The target is a carboxymuconolactone decarboxylase family protein from Gammaproteobacteria.

Target sequence: MSDSKRDQGIARYHEVYCNQLPEPPAEGEDRFFDFMLGSLFGELWSDDTLSIRDRRLLLLGAIAAQGEEMTFSIQAESAYRRGELSPEQLEEAVLFLTQYVGYPRASKLRLTLLGLIDKWRKAAETE

Starting binder: SFRPITKEEKETVRRRAKEVLDFYNDVKENAYDEELDRKVNDAFDDVIDYLNSAPDDEIDYKLAKRKLVRLYELVLGHV

None of these binders has been made or tested, so all structures and binding effects are predictions.

## Design 1: Tyr72

Carrying Y72F, the binder is predicted to attach to the target about as firmly as the starting design, our template. Tyr72, in binder helix 3, hydrogen-bonds to the backbone of target Glu23 and rests against Pro24, Pro25 and Phe33. Phenylalanine lacks the hydroxyl and keeps only Pro25 and Phe33, suggesting that the ring matters more than the hydrogen bond. The template stays.

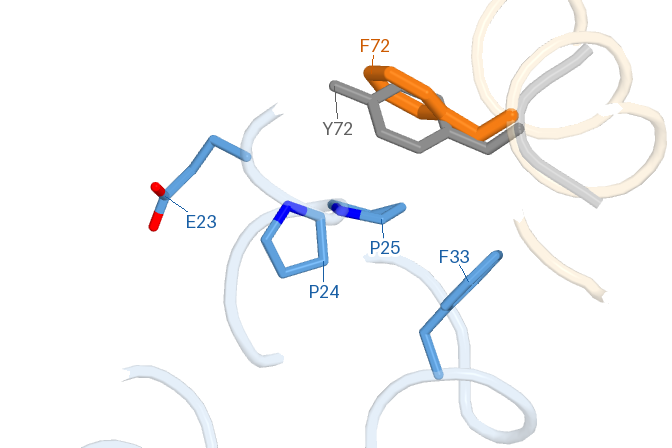
Y72F near target Glu23, Pro24, Pro25 and Phe33, with the old side chain gray, the new one orange and target residues blue. Here and below, any dashes link polar atoms that lie close in one sampled model; the text follows the consensus of the predictions, so the two can differ.

## Design 2: Ala31, Leu36 and Tyr61

Swap in A31Y, L36V and Y61W, and predicted binding ends up much like the template's. In the loop after binder helix 1, Tyr31 meets target Glu69 and Met70, just as alanine does. The shorter Val36 only grazes Met70, and Trp61 makes no lasting contact. The added bulk finds no new partner, and the substitutions are dropped.

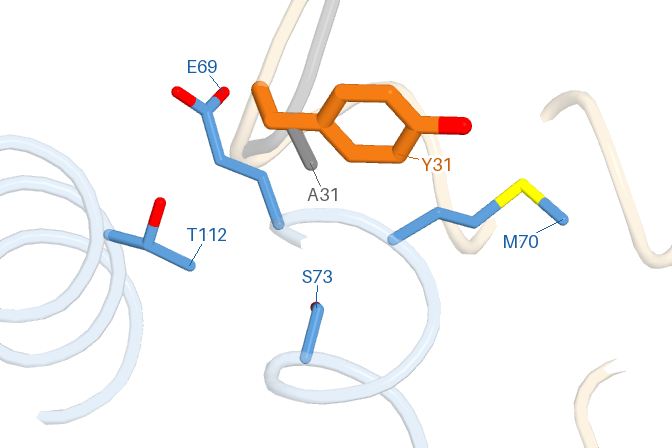
A31Y beside target Glu69, Met70, Ser73 and Thr112.

## Design 3: Phe23

Set against the template, the F23L variant is predicted to be the inferior binder. Phe23, in binder helix 1, lies across target Gln20, Leu21, Pro22 and Ile74. Leucine reaches only Leu21 and Pro22. Both side chains are hydrophobic, so this surface probably prefers a broad, flat ring. Phe23 stays.

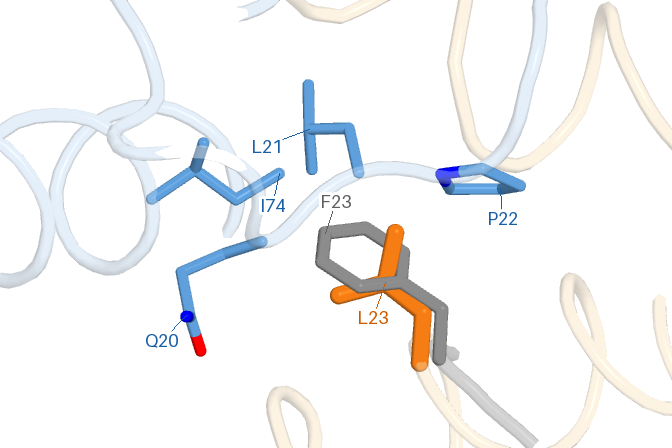
F23L among target Gln20, Leu21, Pro22 and Ile74.

## Design 4: Lys65 and Val75

Here K65Y and V75F are examined, and predicted binding is diminished. Lys65, in binder helix 3, forms a salt bridge with target Glu29. Tyrosine gives up the charge pairing but touches Pro25 and Glu29 and hydrogen-bonds to the Ala26 backbone. Phe75 leans on target Met70, which valine only brushes. These added contacts do not explain the decline, and neither substitution is kept.

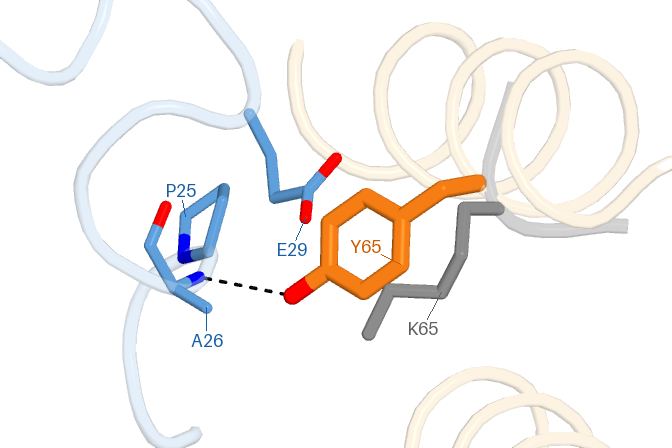
K65Y near target Pro25, Ala26 and Glu29.

## Design 5: Glu19

With E19D, the binder is expected to attach more firmly. The substitution shortens an acidic side chain in binder helix 1, and both versions merely skim target Pro22, so the contacts leave the gain unexplained. This design becomes the template.

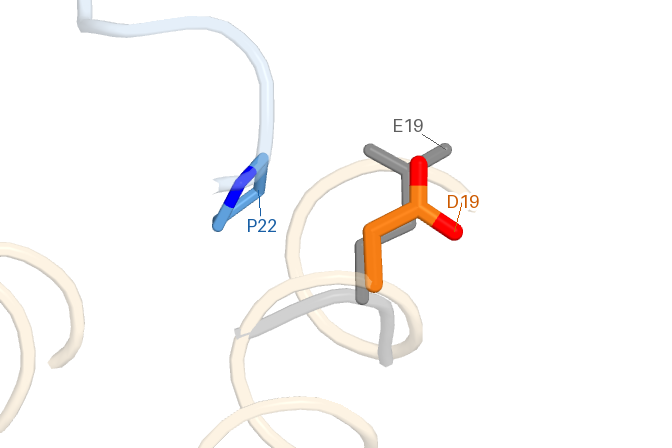
E19D beside target Pro22.

## Design 6: Glu34

Swap in E34P and the modelled binding is essentially the template's. Neither residue at this position in binder helix 2 stays in touch with the target. Proline often disrupts helices, but is probably tolerated here because it sits near the start of one. It is not adopted.

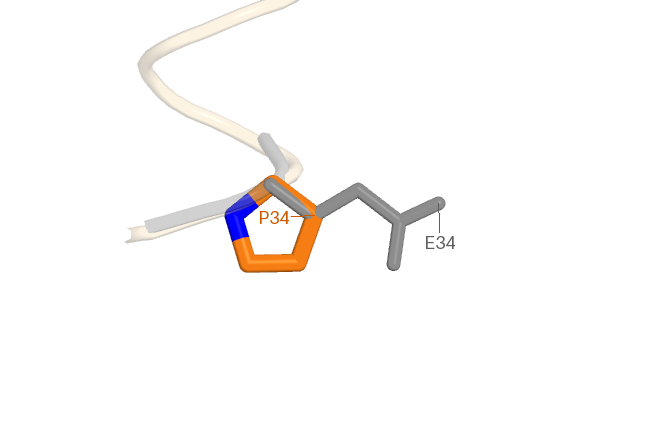
E34P, with no target residue close enough to be drawn.

## Design 7: Phe23, Leu74 and Leu76

The variant with F23Y, L74A and L76I is about level with the template in predicted binding. Binder Tyr23 still covers target Gln20, Leu21 and Pro22, though not Ile74. In binder helix 3, Ile76 preserves leucine's contacts with target Pro22 and Phe33, while Ala74 gives up only a faint touch on Met70. Keeping a ring at 23 and a sizeable hydrophobe at 76 plausibly suffices. The template is unchanged.

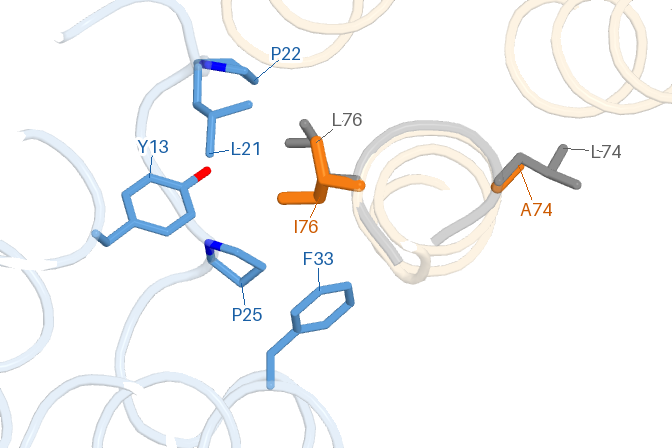
L76I and L74A, with target Tyr13, Leu21, Pro22, Pro25 and Phe33.

## Design 8: Arg16, Phe23 and Asn30

Here R16W, F23L and N30W are examined together, and predicted binding is greatly diminished. In the template's helix 1, Arg16 forms a salt bridge with target Glu29, while Asn30 touches Leu116 and makes a backbone hydrogen bond with Thr112. The variant cannot be placed reliably on the target, so its contacts are unknown. F23L is unfavorable alone, and the tryptophans may add to the damage. All three are discarded.

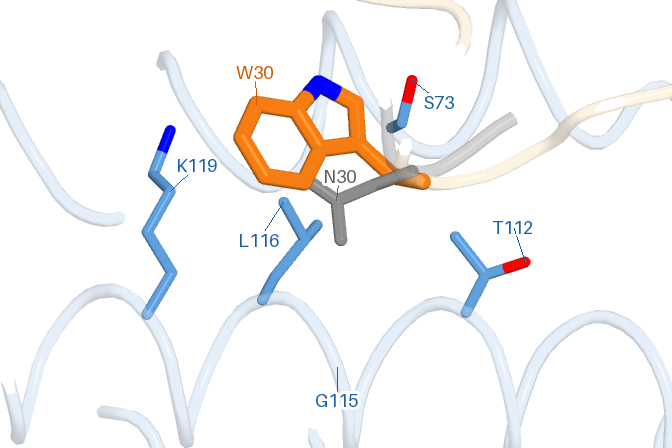
N30W with target Ser73, Thr112, Gly115, Leu116 and Lys119.

## Design 9: Val27 and Leu76

Carrying V27I and L76A, the binder is predicted to attach far less firmly. Ile27, in binder helix 1, retains valine's contacts with target Met70 and Ile74. Ala76 no longer reaches target Pro22 or Phe33, and binder Tyr72 loses its hydrogen bond to Glu23. A hydrophobic gap at 76 is the likelier cause, though neither substitution is tried alone. The template stands.

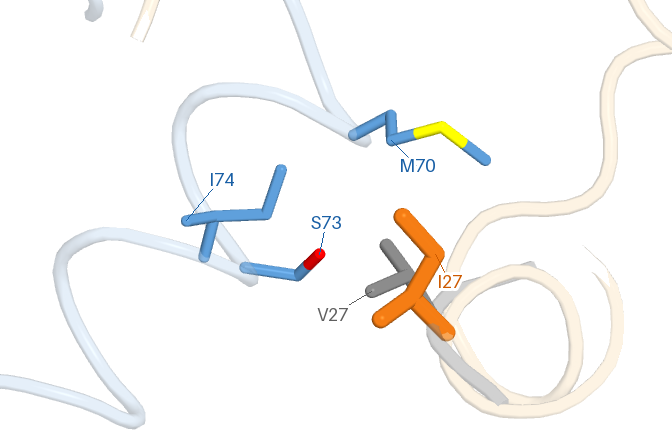
V27I against target Met70, Ser73 and Ile74.

## Design 10: Asn30 and His78

Swap in N30T and H78G, and the result is a stronger predicted binder. Thr30 keeps asparagine's contacts with target Thr112 and Leu116 and adds a hydrogen bond to Ser73. Near the binder's C-terminus, glycine gives up histidine's hydrogen bond to target Thr71 and its contact with Met70. Threonine's hydroxyl may suit its polar neighbor, but either substitution could account for the gain. Both enter the template.

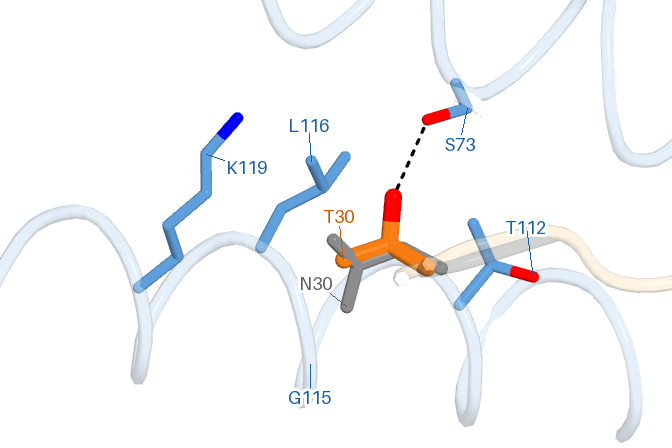
N30T with target Ser73, Thr112, Gly115, Leu116 and Lys119.

## Design 11: Asp19, Ala31 and Tyr61

Compared with the template, the variant with D19H, A31E and Y61T has inferior predicted binding. Binder His19 makes fuller contact with target Pro22, and position 61 remains out of contact. Glu31 reaches target Thr112 but puts a negative charge beside Glu69, and binder Thr30 loses its hydrogen bonds to Ser73 and Thr112. Repulsion is a plausible cause, although losing Asp19 may also matter. None is retained.

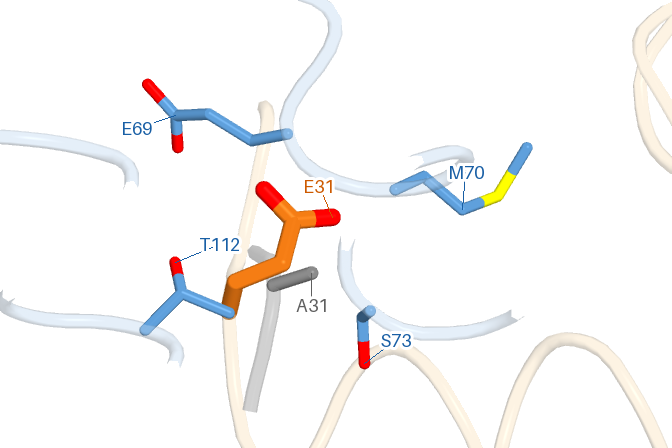
A31E near target Glu69, Met70, Ser73 and Thr112.

## Design 12: Arg16, Phe23 and Tyr24

Here R16E, F23N and Y24T are examined, and predicted binding falls sharply. No dependable bound arrangement emerges, so we can reason only from the template. The binder's positive partner for target Glu29 turns negative, and small polar groups replace both the Phe23 ring and the Tyr24 ring that rests on target Met70. Any of these could contribute, and the template stays.

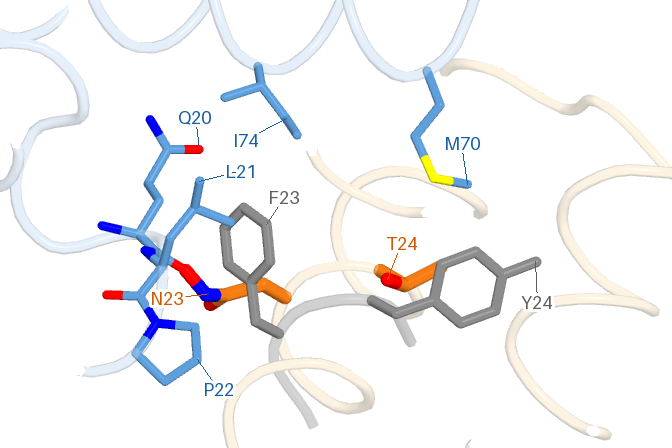
F23N and Y24T with target Gln20, Leu21, Pro22, Met70 and Ile74.

## Design 13: Phe23 and Tyr61

With F23A and Y61F, the binder is expected to hold the target much less firmly. Ala23 touches only target Pro22, leaving Gln20, Leu21 and Ile74, and binder Val79 also loses Ile74. Neither ring at 61 engages the target steadily, so the missing ring at 23 is the probable cause. Neither substitution goes forward.

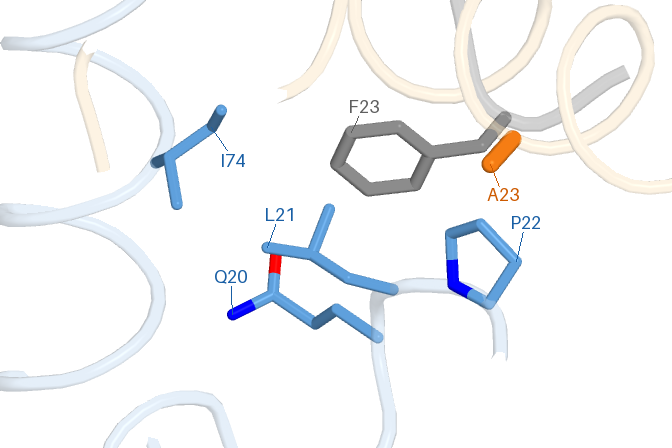
F23A among target Gln20, Leu21, Pro22 and Ile74.

## Design 14: Thr12, Asp42 and Lys65

Swap in T12N, D42E and K65S, and the binder comes out stronger in the prediction. Binder positions 12 and 42 have no stable target contact before or after. In the current template, Lys65 simply lies against target Glu29, whereas serine hydrogen-bonds to it, and binder Val69 now touches Glu29 too. A short donor may suit this carboxylate, but serine's share of the gain is not isolated. All three join the template.

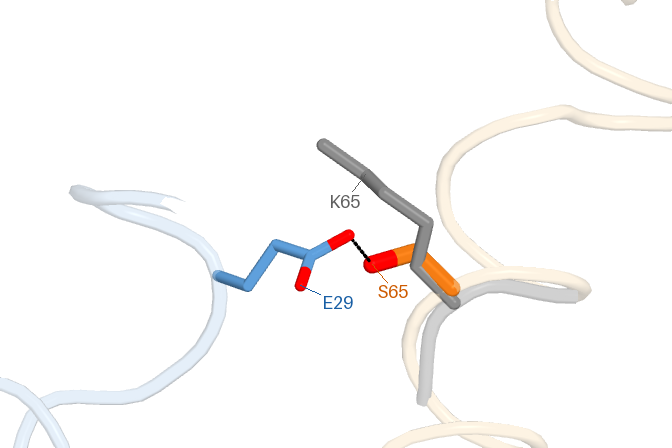
K65S beside target Glu29.

## Design 15: Arg16, Phe23 and Ala31

Against the template, the variant with R16N, F23V and A31H shows far inferior predicted binding. Binder Asn16 loses the salt bridge to target Glu29, and Val23 holds Leu21 and Pro22 but not Gln20 or Ile74. Binder His31 adds a hydrogen bond to target Glu69, which apparently cannot make up for those losses. The template is kept.

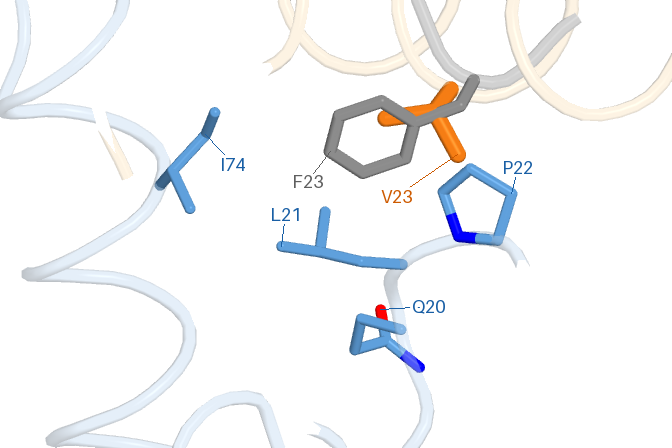
F23V among target Gln20, Leu21, Pro22 and Ile74.

## Design 16: Glu11 and Asp26

Here E11A and D26K are examined, and predicted binding is largely unaffected. Both sit in binder helix 1 without lasting target contact before or after, which probably explains why even a charge reversal matters little. Neither is adopted.

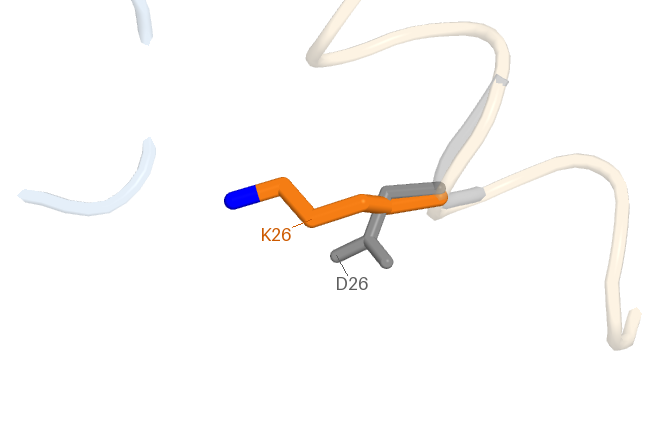
D26K, with no target residue near enough to be drawn.

## The final design

The best overall is design 14, which carries T12N, E19D, N30T, D42E, K65S and H78G. It is predicted to bind far better than the starting design, with a confidently modelled interface.

Final binder: SFRPITKEEKENVRRRAKDVLDFYNDVKETAYDEELDRKVNEAFDDVIDYLNSAPDDEIDYKLASRKLVRLYELVLGGV

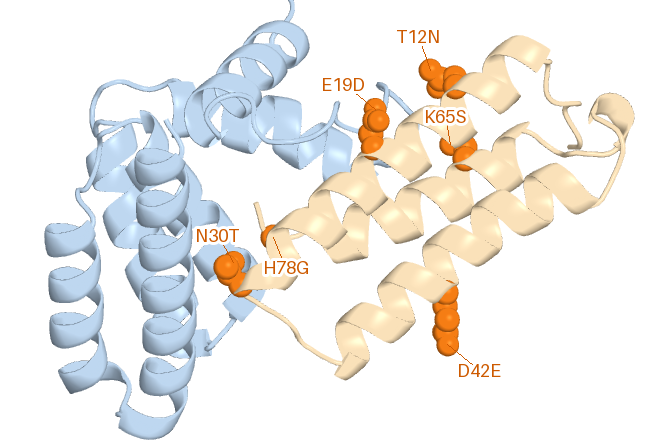
The final complex, with the target pale blue, the binder pale orange and side chains that differ from the start as orange spheres.

## What the target wants

The predictions favor a hydrophobic center built from binder helices 1 and 3. The clearest preference is an aromatic ring at 23, over target Gln20, Leu21 and Pro22: every design with a smaller side chain there fares worse. They also favor leucine or isoleucine at 76, near target Pro22, and a ring at 72, against Pro25 and Phe33. Binder Tyr24 and Val27 cover target Met70, and Val79 meets Tyr17, Leu21 and Ile74, though their individual contributions are untested.

Around this center, the favored design pairs Arg16 and Ser65 with target Glu29, and Thr30 with Ser73 and Thr112, although the evidence comes from combined substitutions. Aspartate is favored over glutamate at 19, for reasons the contacts do not reveal.

The predictions argue against losing the ring at 23 and, less conclusively, against shrinking Leu76 to alanine, removing Arg16 or placing an acid at 31 beside target Glu69.